Designing a minibinder for bacterial carboxymuconolactone decarboxylase

Target sequence: MSYELPSQFKDLAGEYPDVCKAFENLGTQCHEAGPLGEKTRRLVKLGIAIGTGSEGASHSAVRNALNAGVSKEEIMHVGILAITTIGLPHALAAMTWIKDMFEKS

Starting binder: SKEEIIKEILEEAKGAKSRALQVSIVIDALMERGVDVQPFDENYGDDYSLFTDEDIKAFIESVL

Predicted structure:
Amino acid sequence: MSYELPSQFKDLAGEYPDVCKAFENLGTQCHEAGPLGEKTRRLVKLGIAIGTGSEGASHSAVRNALNAGVSKEEIMHVGILAITTIGLPHALAAMTWIKDMFEKS
Amino acid sequence: SKEEIIKEILEEAKGAKSRALQVSIVIDALMERGVDVQPFDENYGDDYSLFTDEDIKAFIESVL
Repeated sequence: MSYELPSQFKDLAGEYPDVCKAFENLGTQCHEAGPLGEKTRRLVKLGIAIGTGSEGASHSAVRNALNAGVSKEEIMHVGILAITTIGLPHALAAMTWIKDMFEKS
Repeated sequence: SKEEIIKEILEEAKGAKSRALQVSIVIDALMERGVDVQPFDENYGDDYSLFTDEDIKAFIESVL
């Protein structure tokens, strides 16, 4: 653990490293807990990221989906599905975040 | 050299329209160079609005 975090995260990682390590392990266990294949999990994670309205999480979820071999068309379809749940303006914003990652093949 | 690589990555991300996109470009550039930042990206990569320019540079320095 040698990289520097933003000031708000510095106290957590520095004072509570076991909590941060446990959180990383939990993430792995969540991925491994059930029968969903990797591409399916990455699409679900993207839908969750879009649903929370997080630009950073959406960028990460798109990167991970592309690396797992999910197509750009499948990724865009997740953005389309969000329209009727989070509203059109929020879904359009998420689609710009998706397209941000498409320019990096 | 390490310093040339840091400058290249910072320049690549310089024009990004948001801090989140800037950090996303940095992460992509590090991964393209074979640096494993996946645990960071998967678990900590949500709210970058509090990253300063110095934090981004220090992050790059720490993983190279």

All structures and binding effects here are computed predictions that only experiments could confirm.

Trial 1. Q: Binder A20 rests against target E55, and binder S24 hydrogen-bonds to target H59 and R63. Is it correct to say that A20I + S24P is predicted to outperform the starting design? A: Incorrect; it underperforms, with no reliable binding pose. Proline probably disturbs the helix, and isoleucine may crowd E55. The starting binder remains the working design.

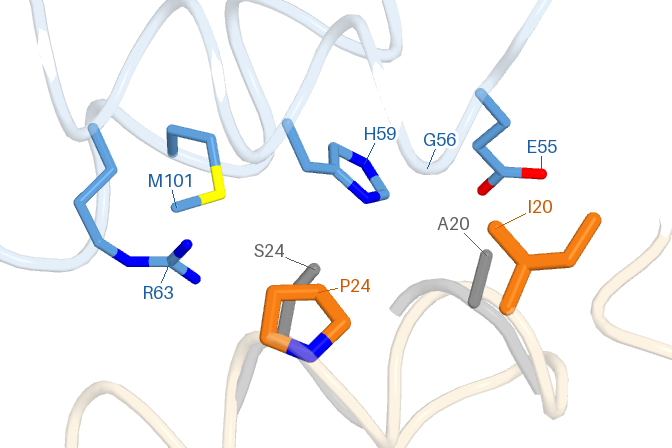
S24P and A20I overlaid on the earlier pose near target E55, H59 and R63, with old side chains gray, new ones orange and target residues blue. Dashes in these pictures mark polar contacts in a single prediction; the discussion ignores those that don't recur across predictions.

Trial 2. Q: Binder A20 touches target E55, while binder P39 has no steady partner. Should A20S + P39K be considered a predicted downgrade? A: No, essentially a lateral move, and it is not kept. S20 still meets E55, probably because serine is also small, and K39 only grazes target T28.

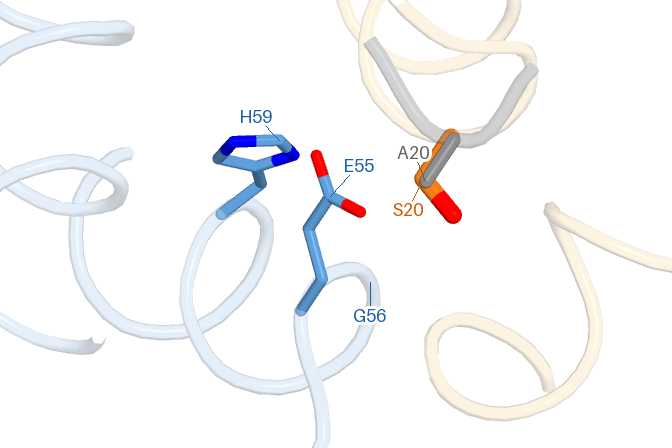
A20S beside target E55, G56 and H59.

Trial 3. Q: Suppose someone swapped in D28K + Q38E + Y44I + S62E. The old residues form a salt bridge with target R63, hydrogen-bond to N64 and E24, and touch Y3, respectively. Would predicted binding improve? A: No, it is a downgrade, and no convincing complex emerges. Lysine facing the positive R63 is one plausible cause among the four mutations.

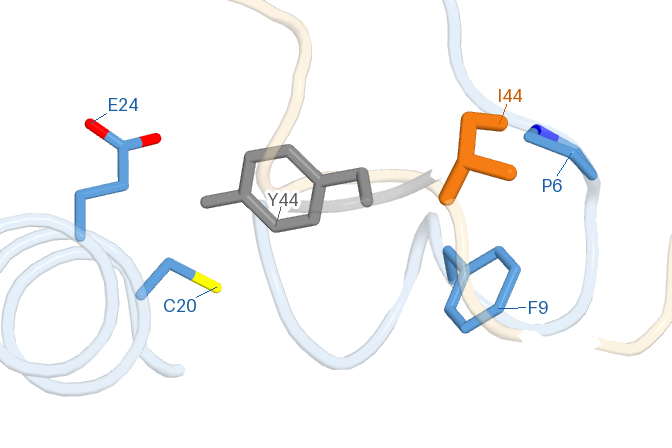
Y44I overlaid on the earlier pose near target F9, C20 and E24.

Trial 4. Q: Binder A20 and L50 lie against target E55 and Q8. Claim: A20R + L50N is a better predicted binder than the working design. Agree or disagree? A: Disagree; it is expected to bind worse, and its placement is uncertain. Arginine could pair with E55 but may be too bulky here, while asparagine gives up leucine's nonpolar surface.

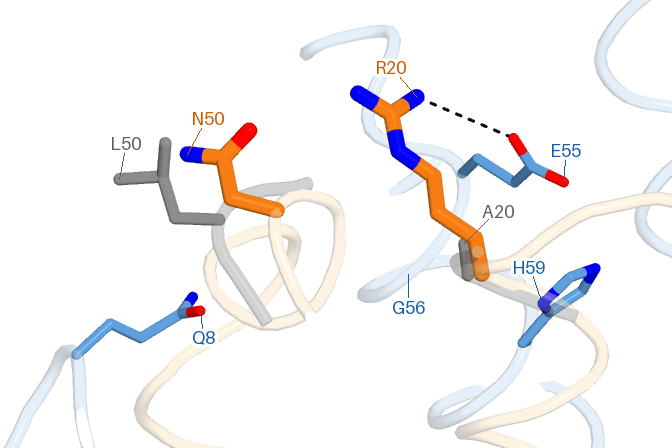
A20R and L50N with target Q8, E55 and H59.

Trial 5. Q: Binder D41 hydrogen-bonds to target S60 and pairs with R63, while binder G45 skims target G56, A57 and S60. Weaker or stronger in prediction: the binder with D41W + G45L? A: Weaker, with no dependable pose. Tryptophan cannot replace the salt bridge, and both larger side chains may crowd the target helix.

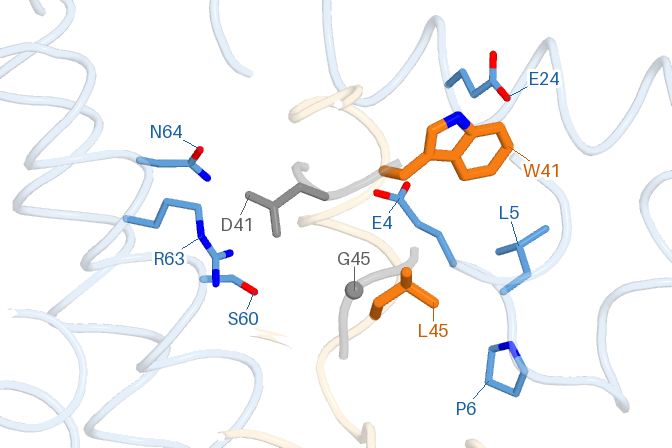
D41W and G45L near target S60, R63 and N64.

Trial 6. Q: Binder L21 contacts target H59 and D100, I25 brushes target K104, F40 covers target Y3 and L5, and F51 meets target P6. What is the net predicted effect of L21R + I25V + F40H + F51A? A: A net loss, with no settled pose. All four shrink a nonpolar side chain or make it polar, which probably weakens packing.

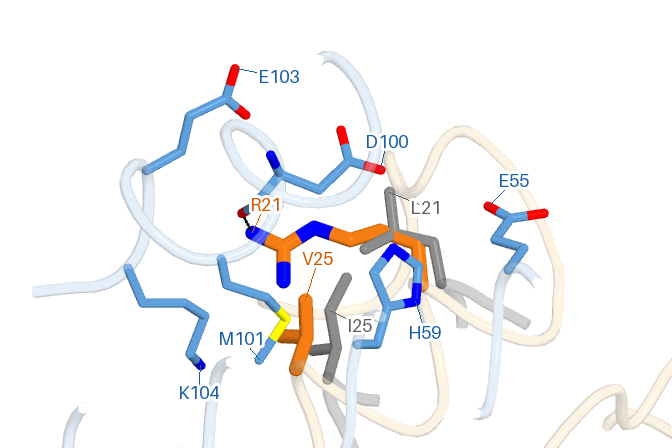
L21R and I25V near target H59, D100 and K104.

Trial 7. Q: Binder K17 forms a salt bridge with target D100, and binder F40 lies on target Y3 and L5. Is it correct to say that K17F + F40R is predicted to outperform the working design? A: Incorrect; it underperforms and cannot be placed reliably. Losing a charge pair and putting a charge on a nonpolar patch could each contribute.

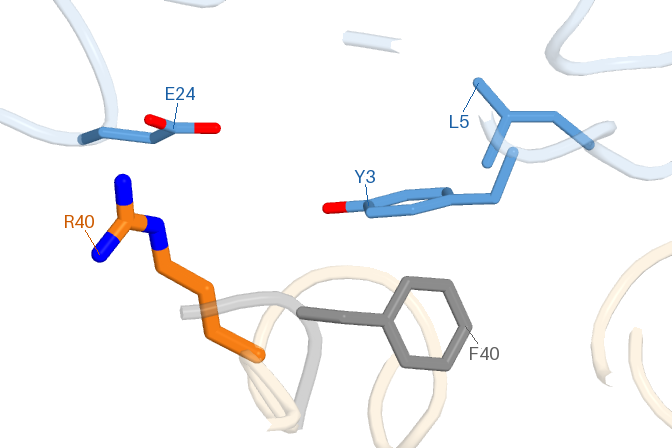
F40R overlaid on the earlier pose near target Y3, L5 and E24.

Trial 8. Q: Binder M31 leans on target R63, and binder F40 on target Y3 and L5. Should M31Q + F40L count as a predicted downgrade? A: No, it comes out about level and is set aside. Q31 hardly reaches R63, and L40 trades the ring's packing for a backbone hydrogen bond to target S60. Position 40 apparently does not need to be aromatic.

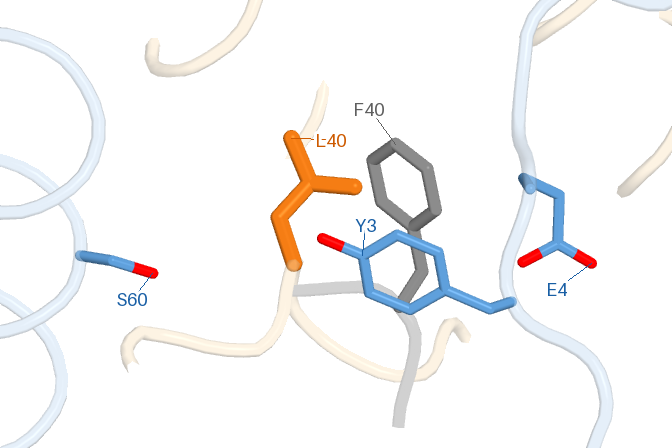
F40L near target Y3, E4 and S60, with the old binder overlaid on the new pose.

Trial 9. Q: Binder D46 hydrogen-bonds to target S54, and binder S62 touches target Y3. Would swapping in D46Y + S62Y be a predicted upgrade? A: No, more of a wash, so neither is kept. Y46 loses the hydrogen bond, while Y62 settles on target F9 and A13. Gains and losses may cancel.

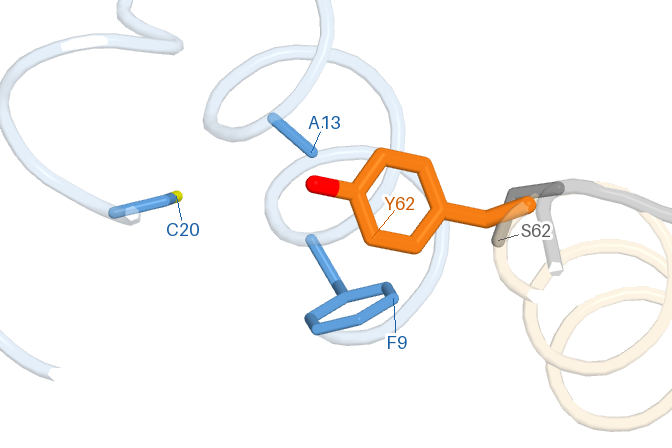
S62Y near target F9, A13 and C20, with the old binder overlaid on the new pose.

Trial 10. Q: Binder R19 has no steady partner, N43 contacts target F23 and E24, G45 lightly touches target G56, A57 and S60, and D46 hydrogen-bonds to target S54. Claim: R19K + N43Y + G45V + D46S is the better predicted binder. Agree or disagree? A: Agree, and it becomes the working design. Y43 extends the packing to target G27 and hydrogen-bonds to the T28 backbone. V45 rests on S60, S46 holds S54 through a backbone hydrogen bond, and K19 stays unengaged. The tyrosine's reach is a likely contributor, though no mutation is isolated.

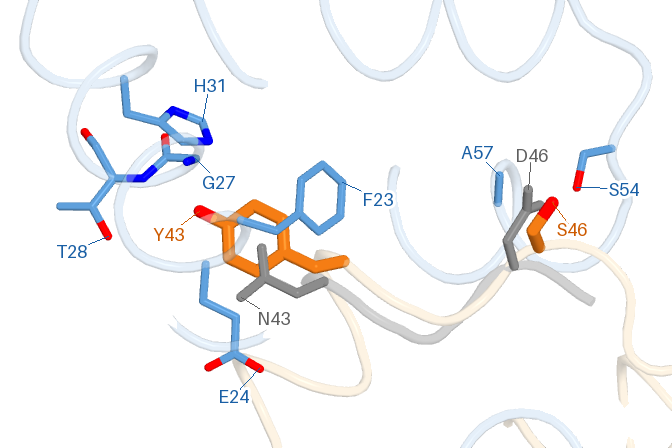
N43Y and D46S with target F23, E24, G27, T28 and S54.

Trial 11. Q: Binder S18 hydrogen-bonds to target E55, I25 meets target K104, F40 covers target Y3, L5, P6 and F9, and E42 engages target H31 and R42. Weaker or stronger in prediction: S18Y + I25T + F40H + E42S? A: Much weaker, with no credible pose. Serine cannot supply the salt bridge to R42, and histidine may suit the nonpolar patch poorly.

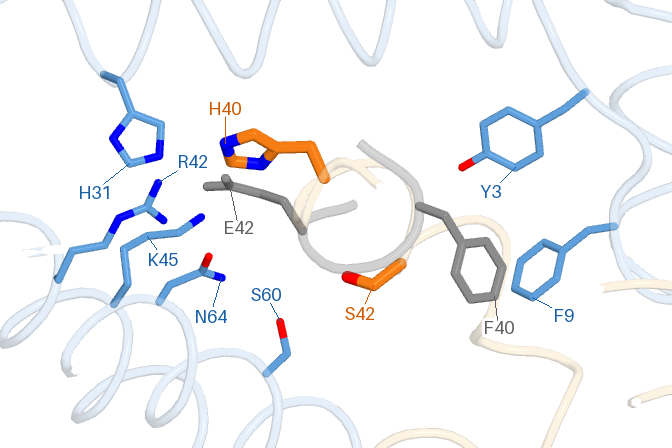
E42S and F40H overlaid on the earlier pose near target Y3, F9, H31 and R42.

Trial 12. Q: Binder S24 hydrogen-bonds to target H59, R63 and K104, Q38 skims target R42 and N64, L50 skims target Q8, and F59 rests on target Y3 and P6. What is the net predicted effect of S24K + Q38P + L50Q + F59Y? A: A large net loss, leaving the pose unresolved. A long, positive lysine probably fits badly beside R63 and K104, although the other mutations may share the blame.

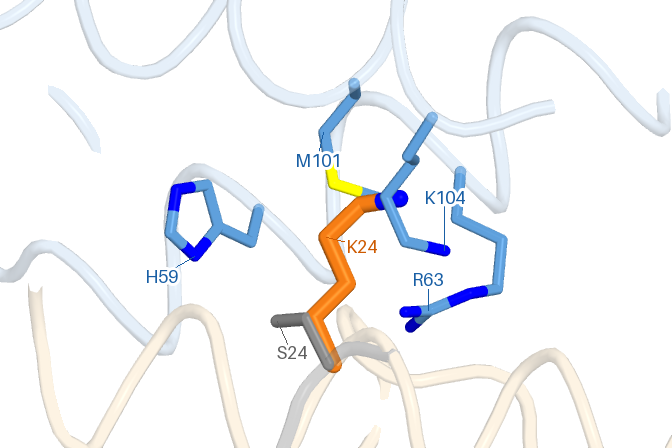
S24K overlaid on the earlier pose near target H59, R63 and K104.

Trial 13. Q: Binder L21 sits against target H59 and D100, and binder E42 bonds with target H31 and R42. Is it correct to say that L21M + E42S is predicted to outperform the working design? A: Incorrect; it underperforms and docks unconvincingly. Methionine is a mild substitution, so the lost charge is the likelier cause.

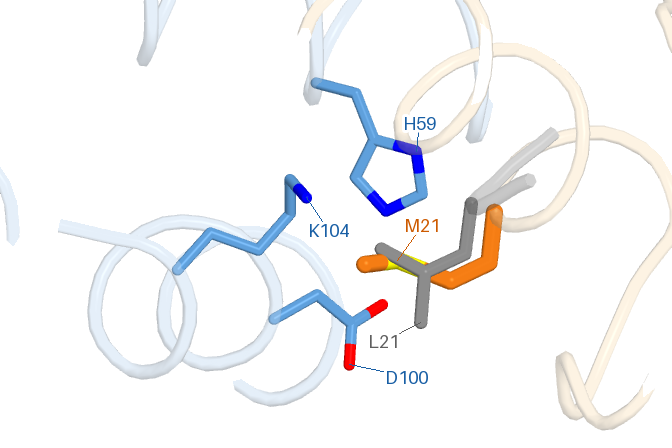
L21M beside target H59, D100 and K104.

Trial 14. Q: Binder Y44 lies against target F9, F23 and E24 and hydrogen-bonds to C20 and E24, while binder F59 touches target Y3 and P6. Should Y44S + F59Y be considered a predicted downgrade? A: Yes. The binder shifts, S44 hydrogen-bonds to target S60 instead, Y59 finds no lasting contact, and binder D41 loses S60. The ring at 44 probably helps anchor the pose.

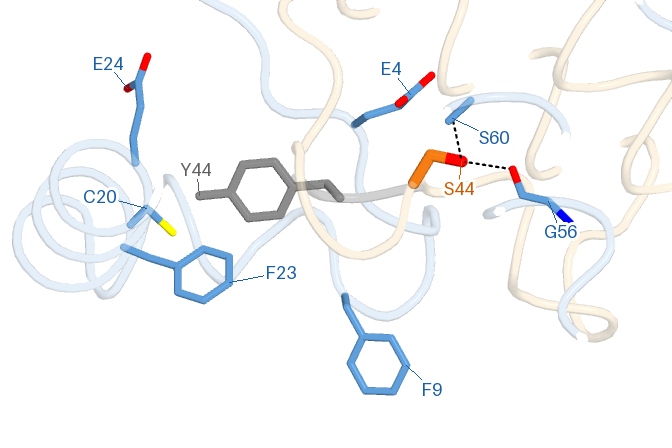
Y44S among target F9, C20, F23, E24 and S60.

Trial 15. Q: Binder V45 presses on target S60, and binder D47 has no steady partner. Suppose someone swapped in V45G + D47L. Would that be a predicted upgrade? A: Yes, a large one, and this becomes the working design. The restored G45 forms a backbone-to-backbone hydrogen bond with target A57, and L47 packs against target P6 and F9. Glycine plausibly allows a closer approach while leucine covers nonpolar surface, so valine may have contributed nothing to the gain in trial 10.

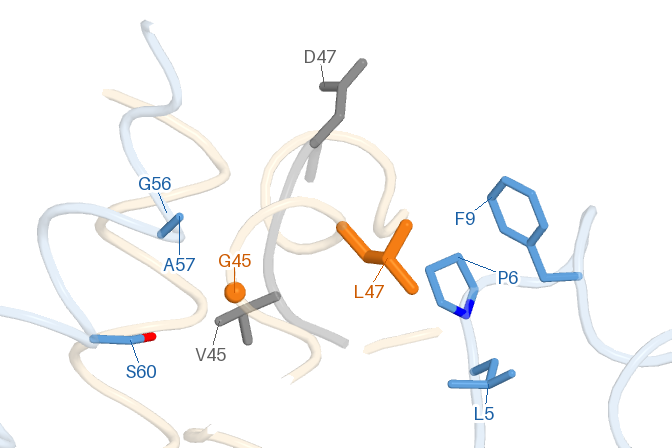
V45G and D47L near target P6, F9, A57 and S60.

Trial 16. Q: Binder Y43 spans target F23, E24, G27 and T28, and binder L47 covers target P6 and F9. Claim: Y43N + L47D is the better predicted binder. Agree or disagree? A: Disagree; it is expected to bind far worse. N43 retains only E24, and D47 only F9. This supports the combined value of tyrosine and leucine without separating their shares.

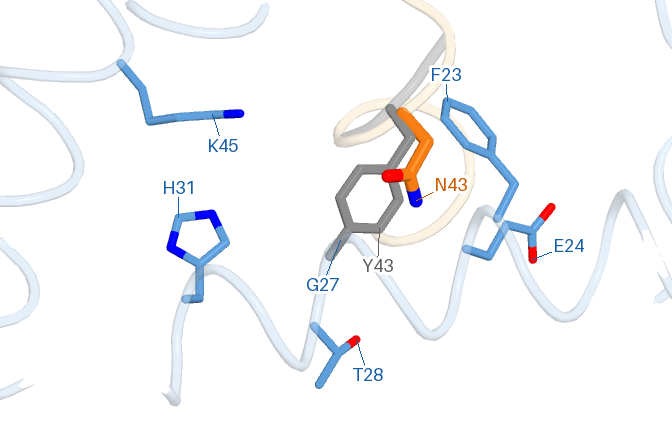
Y43N beside target F23, E24, G27 and T28.

Trial 17. Q: Binder L50 contacts target P6 and F9, and binder F59 contacts target Y3. Weaker or stronger in prediction: the binder with L50R + F59L? A: Neither, so the working design stands. R50 keeps both contacts, presumably through its hydrocarbon stem, and L59 merely brushes target E4.

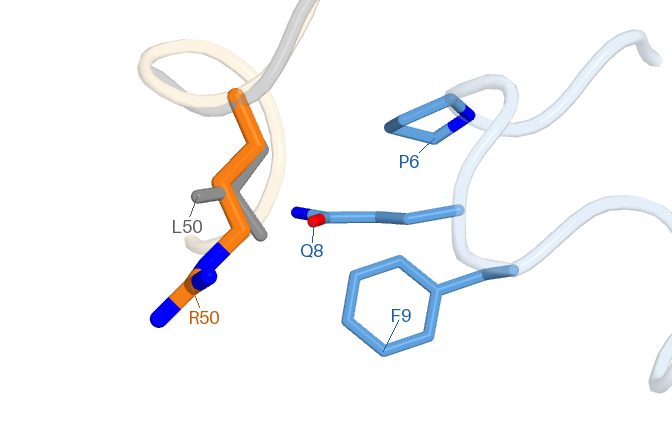
L50R beside target P6, Q8 and F9.

The best design comes from trial 15 and carries R19K + N43Y + D46S + D47L. It has a confidently modelled interface and is predicted to bind far better than the start.

Final binder: SKEEIIKEILEEAKGAKSKALQVSIVIDALMERGVDVQPFDEYYGSLYSLFTDEDIKAFIESVL

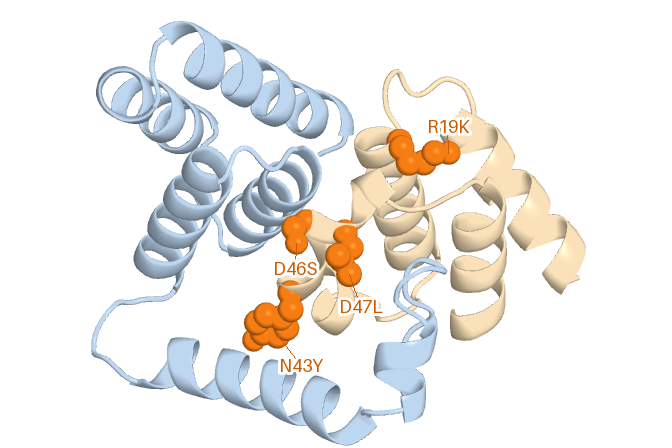
The final complex, with the target pale blue, the binder pale orange and the side chains that differ from the start as orange spheres.

What does this target want? Mutations always came in groups, so each preference is an inference. The predictions favor a close fit along the binder's third helix: tyrosines at 43 and 44 against target F23 and E24, glycine at 45 beside target A57, and leucine at 47 over target P6 and F9. They also favor keeping acidic binder residues opposite target arginines, with D28 and D41 facing R63 and E42 facing R42, along with binder K17 opposite target D100.

Elsewhere, the predictions favor small side chains at binder 20 and 24, leucine at 21, and phenylalanine or leucine at 40. Binder positions 31, 46, 50 and 62 appear more forgiving. They argue against bulk at 20, proline or lysine at 24, histidine or arginine at 40, removing the acidic partners, and giving up the rings at 43 and 44 or the leucine at 47.